Mutating an antibody Fv against the ATP synthase epsilon chain

The target is the ATP synthase epsilon chain: MSALKVELVAADRKVWEGEAASVSARSIDGELGILPGHTPLLGVLVTGDVRIHTGGGTETVTIDSGFLSVDHDRVVIVADNVDAASLTSAQTA

The starting Fv, with each chain numbered sequentially, is: VH: QVQLVQSGAEVKKPGASVKVSCKAFGYTSTTYVSHWVRQAPGQGLEWVGWIIFGVGLTNYAQKFQGRVTMTRDTSISTAYMELSRLRSDDTAVYYCARLPLGGSPEMIWGQGTMVTVSS VL: DIQMTQSPSSVSASVGDRVTIACRASESVSSLLNWYQQRPGKAPQLLIYAASKLASGVPSRFSGSGSGTDFTLTINSLQPEDFATYYCQQLLSIRFTFGGGTKLEIK

The predicted pose of the binder on its target:
Amino acid sequence: MSALKVELVAADRKVWEGEAASVSARSIDGELGILPGHTPLLGVLVTGDVRIHTGGGTETVTIDSGFLSVDHDRVVIVADNVDAASLTSAQTA
Amino acid sequence: QVQLVQSGAEVKKPGASVKVSCKAFGYTSTTYVSHWVRQAPGQGLEWVGWIIFGVGLTNYAQKFQGRVTMTRDTSISTAYMELSRLRSDDTAVYYCARLPLGGSPEMIWGQGTMVTVSS
Amino acid sequence: DIQMTQSPSSVSASVGDRVTIACRASESVSSLLNWYQQRPGKAPQLLIYAASKLASGVPSRFSGSGSGTDFTLTINSLQPEDFATYYCQQLLSIRFTFGGGTKLEIK
């Protein structure tokens, strides 16, 4: 079973990381859904929810704006403001 | 008002390296993508690569793989592009540009840095 | 990499004319396409983003249309300051690419 390696960064600090089955976010071009094997892209994110679907459930965070990079199942999400209090601690192993 | 200021013009010999800097002024966020774009005399725009400033993640155009390195120093709001093993066809104006956060992807451009490679 | 082809490579027009510039992508870029204006000796400036949305401060005589592979920049009622080179750029793939440019010259 393939998985994404996800990293969520607020400004210059990492606020979540872990493995996920999928990631969804709202881009300037509409809803963006990332599964393992997704083609490489750099997406511009707008105000909306970022949803990270893990084996333990769904982590949801609201951002104002940001960027999403996916390349060979590595997903990096960068935003200025992230409500980290709503996130469950990620399992890094 | 955000402004990008690049380092000065460079004259280099073939085989040397050049490192161009791009310092941001008036910026209140460290979260952006810094692009590097070059333009040879009389030619169009050519994308060189990007760096995500906050995390340092990079991606380069295929023709520059192995010759370009992009870095940044978050403490002084400065992005760098280093191009090695220079050849005469690397002569160009090198622009930094950044894609700001927000719904408007308004690119902010630096003034450009002329790099001349001649024997 | 996604190839971007602009046409025409140059066009001559008069103040007041309507000009249309085309950009074609080698594969779909959805609506993730920007247009830039570059005046001689200056850095490029954003005109249109997301294929059809005007950047801040851009006059309404500029408009963009298209999605997928075929895009158009239209300039209605050309003004003297519009004589410049125009570039399209795709932002779908991780490696961005520009069109070859269209030089708009005064007749």

All structures and binding outcomes here are computed predictions, and none comes from an experiment.

Q: The starting design is the first baseline. What happens with L to Y at heavy position 57 and G to Y at heavy position 103?

A: The pair is predicted to be strongly deleterious and is dropped. In the baseline, heavy L57 rests against target V76, while heavy G103 grazes target I28 and V46. The mutant cannot be placed reliably on the target, so crowding by either ring is only a guess.

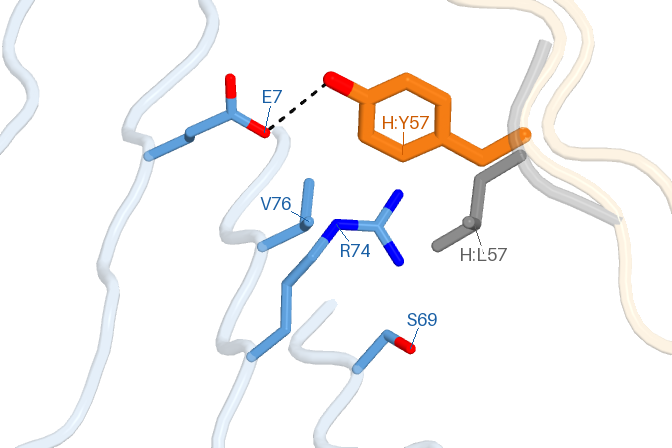
L to Y at heavy position 57, with the old side chain gray, the new one orange, and target E7, S69, R74 and V76 blue. Throughout, dashed lines are the polar contacts of just the one model drawn; only those that persist from model to model count as bonds in the text.

Q: What about W to V at heavy position 50 with L to R at light position 32?

A: This step is expected to hurt badly, so the baseline stays. Heavy W50 lies against target L42, and light L32 against target I28 and D29. Losing either hydrophobic side chain could be costly, but there is no dependable model of the mutant complex to check.

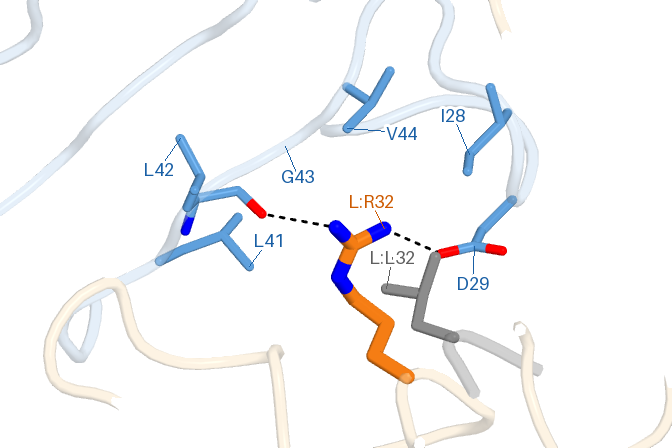
L to R at light position 32, with target I28, D29, L41 and L42.

Q: How do T to I at heavy position 31 and L to A at heavy position 101 fare?

A: They are predicted to be strongly beneficial, and both enter the baseline. Heavy T31 touches target V78 and A79 and hydrogen-bonds to D80. Isoleucine gives up that bond but lies against all three and reaches target F67, plausibly suiting this largely nonpolar patch. Heavy A101 keeps leucine's contacts with target G66 and F67, trading D80 for S65. Neither mutation can be credited alone.

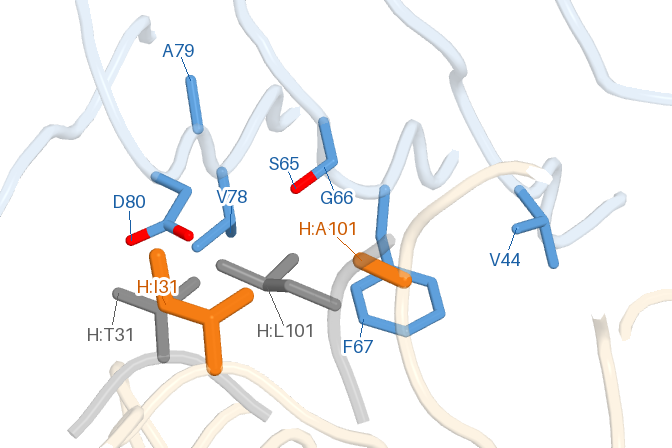
T to I at heavy position 31 and L to A at heavy position 101, with target S65, F67, V78, A79 and D80.

Q: What does E to N at heavy position 106 do?

A: It is predicted to be neutral and is not kept. Neither side chain has a lasting contact with the target, which may be why removing the charge matters little.

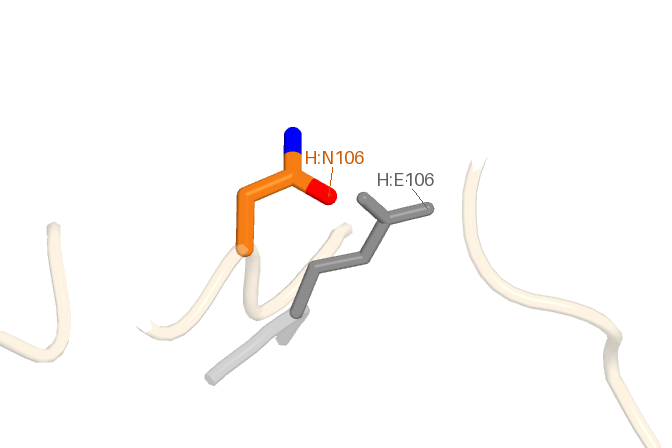
E to N at heavy position 106, with no target residue near enough to draw.

Q: What follows from Y to S at heavy position 32 and P to L at heavy position 105?

A: The pair is expected to help and is carried forward. Heavy L105 retains proline's contact with target I28 and adds V44, while heavy position 32 only skims target F67 either way. Heavy A101 loses its packing with target S65 and G66. Leucine's longer hydrophobic reach may explain the gain, but it is not tested alone.

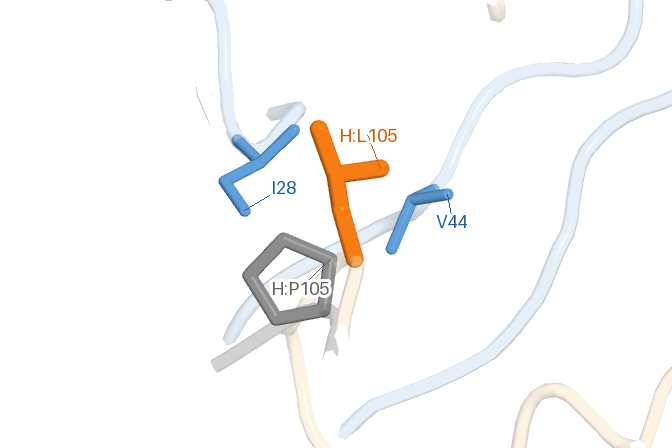
P to L at heavy position 105, with target I28 and V44.

Q: What about W to Q at heavy position 50 and L to Q at heavy position 57?

A: Predicted to be strongly deleterious, they are discarded. Heavy W50 and L57 sit against target L42 and V76 respectively, whereas the glutamines hardly reach them. Light L92 gains a backbone hydrogen bond with target L42, and light I94 loses target D71. Polar amides seem poor partners for these nonpolar strand residues.

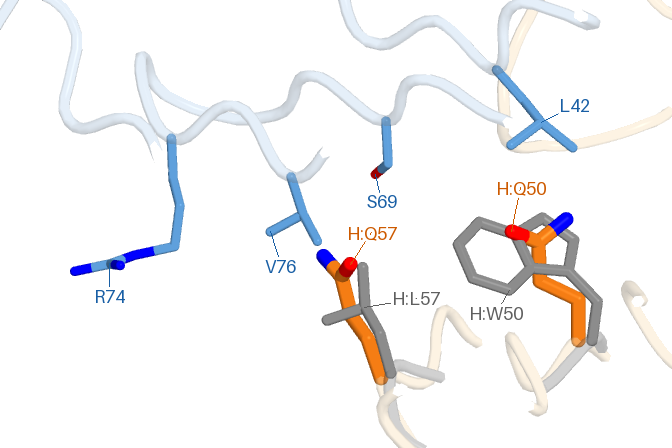
W to Q at heavy position 50 and L to Q at heavy position 57, with target L42, S69, R74 and V76.

Q: How do L to W at heavy position 57 and G to F at heavy position 103 compare with the baseline?

A: They are expected to hurt greatly, and neither is kept. Heavy W57 holds target V76 and adds R74, while heavy F103, like glycine, makes only glancing contacts. Light I94 loses a backbone hydrogen bond with target P40, and light L92 meets target L41. The bulky rings may shift how the whole Fv sits.

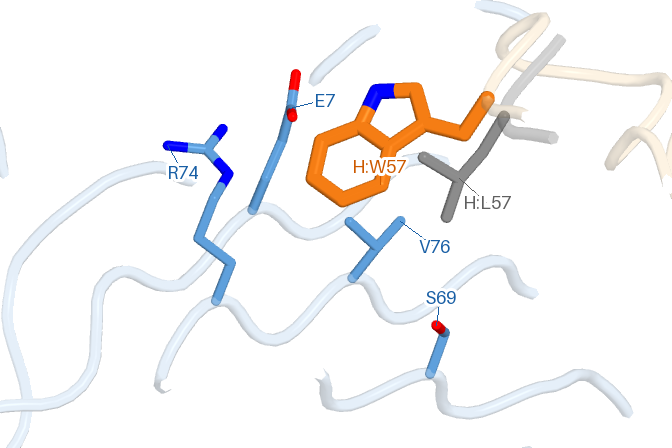
L to W at heavy position 57, with target E7, S69, R74 and V76.

Q: What is the effect of G to L at heavy position 54?

A: This mutation is predicted to be beneficial and joins the baseline. Glycine only brushes target V9, D12 and V78, while leucine settles against V9, A11 and V78. Heavy I31 also gains target A11. Covering this hydrophobic patch apparently outweighs losing the heavy A101 contact with target F67 and the light I94 backbone bond with target P40.

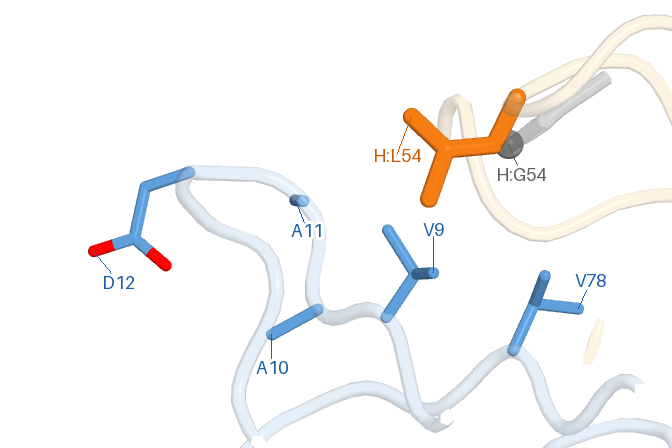
G to L at heavy position 54, with target V9, A11, D12 and V78.

Q: What happens with P to W at heavy position 100 and S to N at light position 30?

A: The baseline stays, as the step is predicted to be neutral. Heavy W100 skims target F67 just as proline does. Light N30 preserves serine's hydrogen bond to target D29 and adds some packing there, and heavy A101 regains target F67, without evident benefit.

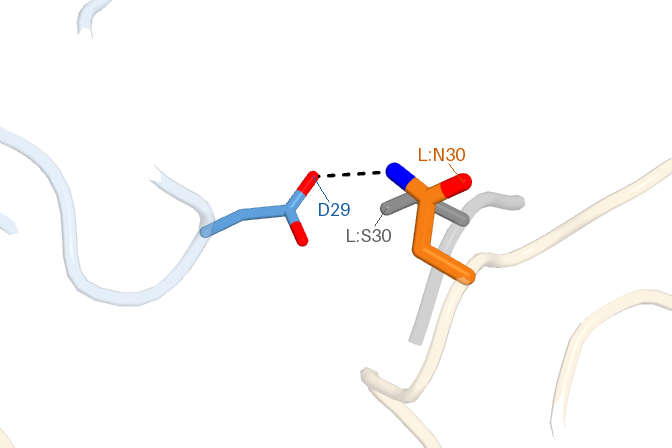
S to N at light position 30, with target D29.

Q: And I to E at light position 94?

A: It is predicted to be neutral and is set aside. Glutamate keeps isoleucine's contacts with target P40 and L41, but packing with target D71 gives way to two negative charges close together. The retained contacts may explain why this is tolerated.

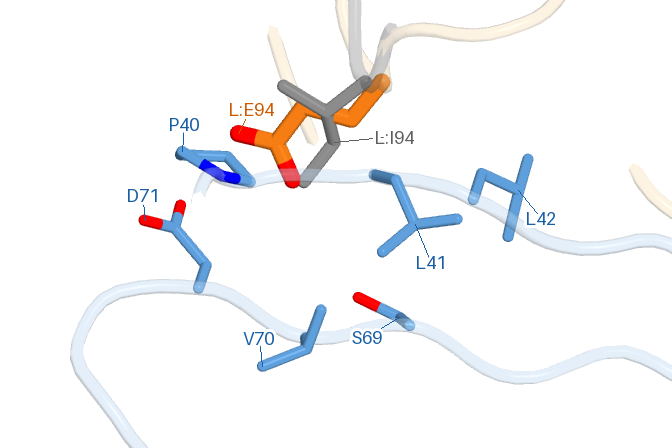
I to E at light position 94, with target P40, L41 and D71.

Q: What comes of V to M at heavy position 33 and A to E at heavy position 101?

A: Together they are expected to hurt, so both are dropped. Heavy M33 touches target L42 and F67, as valine does. Heavy E101 loses alanine's contact with target S65, heavy G102 its backbone hydrogen bond to that serine, and heavy I31 its contact with target A11. New hydrogen bonds to target D80 and L45 elsewhere do not compensate. An acid near target D80 may be unfavorable, though methionine could also contribute.

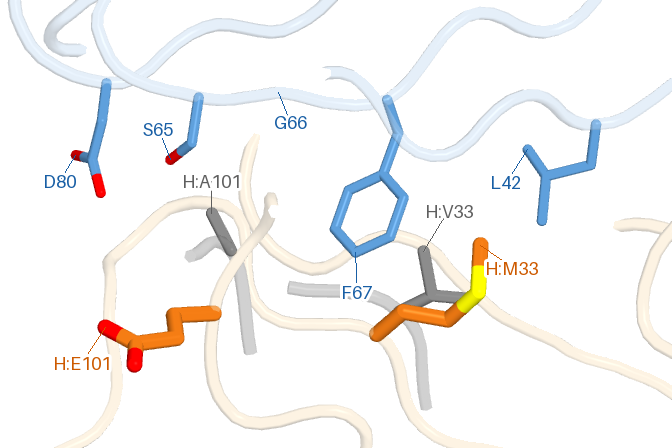
V to M at heavy position 33 and A to E at heavy position 101, with target L42, S65, F67 and D80.

Q: What about A to L at heavy position 101 with I to D at light position 94?

A: This pair is expected neither to help nor to hurt, and is not adopted. Heavy L101 keeps target S65 and adds D80, but the heavy G102 bond to target S65 and the heavy I31 contact with target A11 disappear. Light D94 touches target P40, L41 and L42, with its charge near D71. Tolerance of the restored leucine hints that heavy I31 drives the earlier gain.

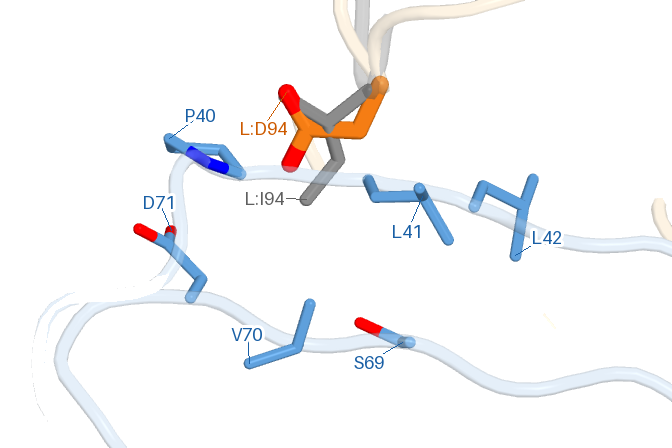
I to D at light position 94, with target P40, L41, L42 and D71.

Q: How does I to D at heavy position 52 fare?

A: It is predicted to be strongly deleterious and is rejected. Isoleucine rests on target V78, which aspartate scarcely reaches. Heavy I31 loses target A11, although light I94 recovers its backbone bond with target P40. The likely cost is replacing hydrophobic packing with a charge that prefers water.

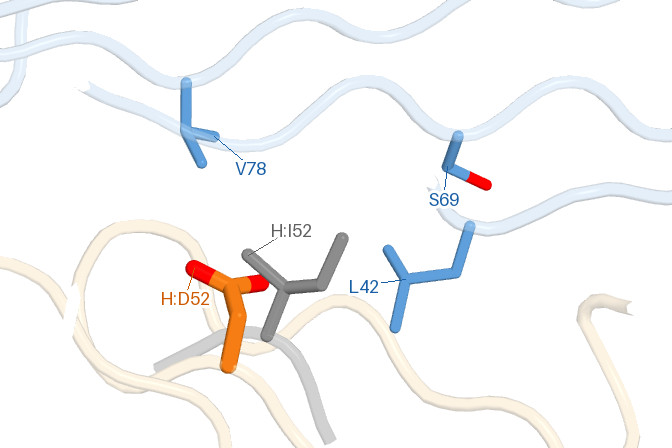
I to D at heavy position 52, with target L42, S69 and V78.

Q: What does G to Y at heavy position 103 do alone?

A: It is predicted to be neutral, so glycine remains. Tyrosine replaces faint contacts with packing against target V46 and a hydrogen bond to T47, to no clear advantage. This points to heavy position 57 as the problem in the earlier aromatic pairs, although the baselines differ.

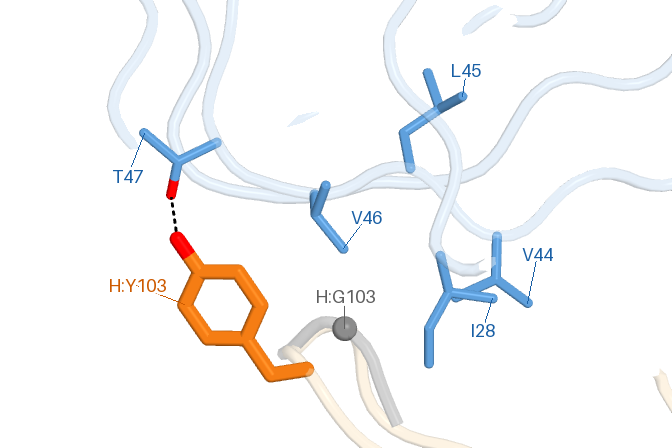
G to Y at heavy position 103, with target I28, V46 and T47.

Q: What follows from V to L at heavy position 55 and A to L at heavy position 101?

A: The combination is predicted to be deleterious and is dropped. Heavy L55 meets target V9 and V78, as valine does. Heavy L101 again adds target D80, while heavy G102 loses its bond to target S65. Those changes also occur in a neutral step, so extra bulk at heavy position 55 is the suspect, though unproven.

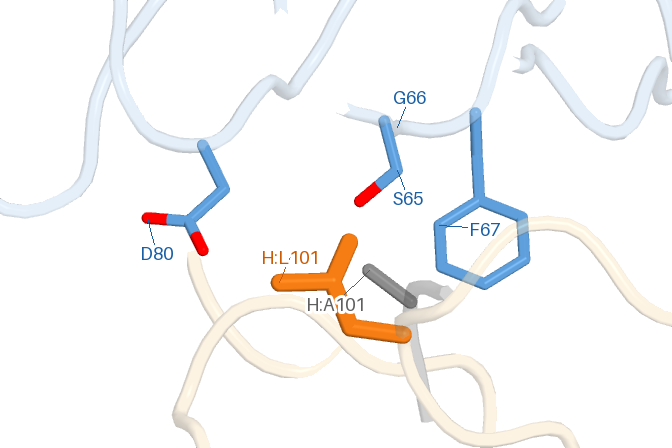
A to L at heavy position 101, with target S65, G66, F67 and D80.

Q: What is the effect of F to Y at light position 96?

A: It is expected to make no real difference and is not kept. Phenylalanine grazes target L42, whereas tyrosine presses against it and hydrogen-bonds to its backbone. Heavy L54 also gains target A10. The new bond may merely repay the cost of taking the hydroxyl out of water.

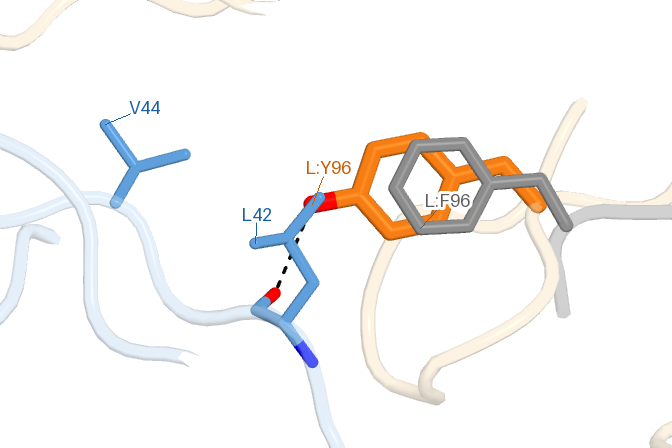
F to Y at light position 96, with target L42 and V44.

Q: And S to Y at light position 93?

A: The mutation is predicted to be neutral, leaving the baseline unchanged. Both side chains only skim target P40, L41 and L42. Tyrosine also brushes target T39, but seems to find no snug site.

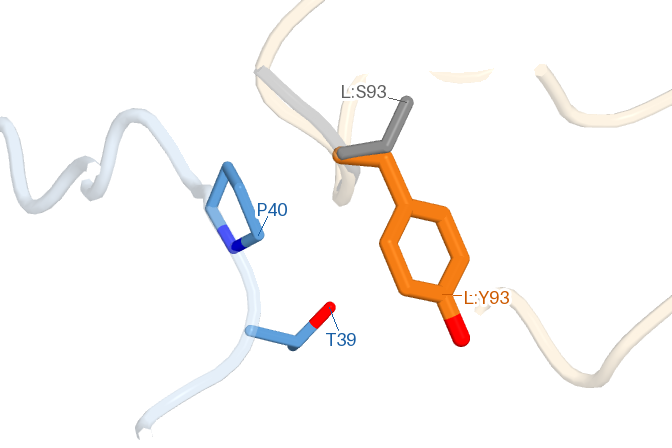
S to Y at light position 93, with target T39 and P40.

The best design carries five heavy-chain mutations: T to I at position 31, Y to S at 32, G to L at 54, L to A at 101 and P to L at 105. Together they are predicted to be strongly beneficial relative to the start, and the interface is modelled with confidence.

Its sequence is: VH: QVQLVQSGAEVKKPGASVKVSCKAFGYTSTISVSHWVRQAPGQGLEWVGWIIFLVGLTNYAQKFQGRVTMTRDTSISTAYMELSRLRSDDTAVYYCARLPAGGSLEMIWGQGTMVTVSS VL: DIQMTQSPSSVSASVGDRVTIACRASESVSSLLNWYQQRPGKAPQLLIYAASKLASGVPSRFSGSGSGTDFTLTINSLQPEDFATYYCQQLLSIRFTFGGGTKLEIK

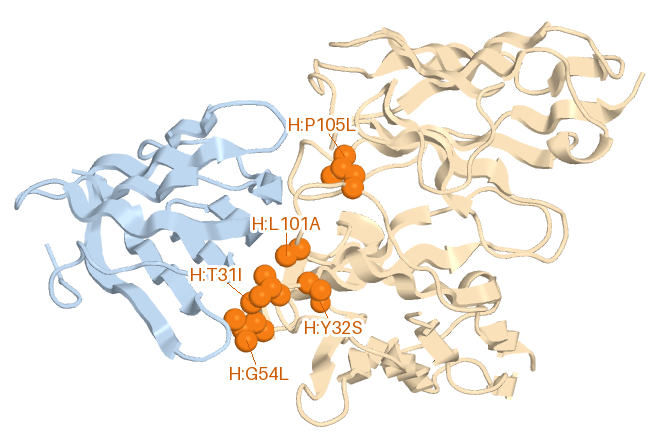
The final complex, with the target pale blue, the binder pale orange and side chains that differ from the start as orange spheres.

The predictions favor hydrophobic cover for the target's strands. Heavy I31, I52, L54 and V55 supply aliphatic side chains around target V78 and, between them, reach V9 and A11. Heavy V33, W50 and L99 cover target L42 and F67, heavy L57 meets target V76, and heavy L105 meets target V44. Hydrogen bonds run from the heavy G102 backbone to target S65 and from light S30 to target D29. Light position 94, against target P40 and L41, accepts isoleucine or an acid.

The clearest thing the predictions disfavor is an acid at heavy position 52. Paired mutations also caution against smaller or polar replacements for heavy W50, aromatic or polar ones for heavy L57, extra bulk at heavy 55 and an acid at heavy 101. Added tyrosine hydrogen bonds bring no predicted gain, so well-fitted nonpolar side chains are the favored choice.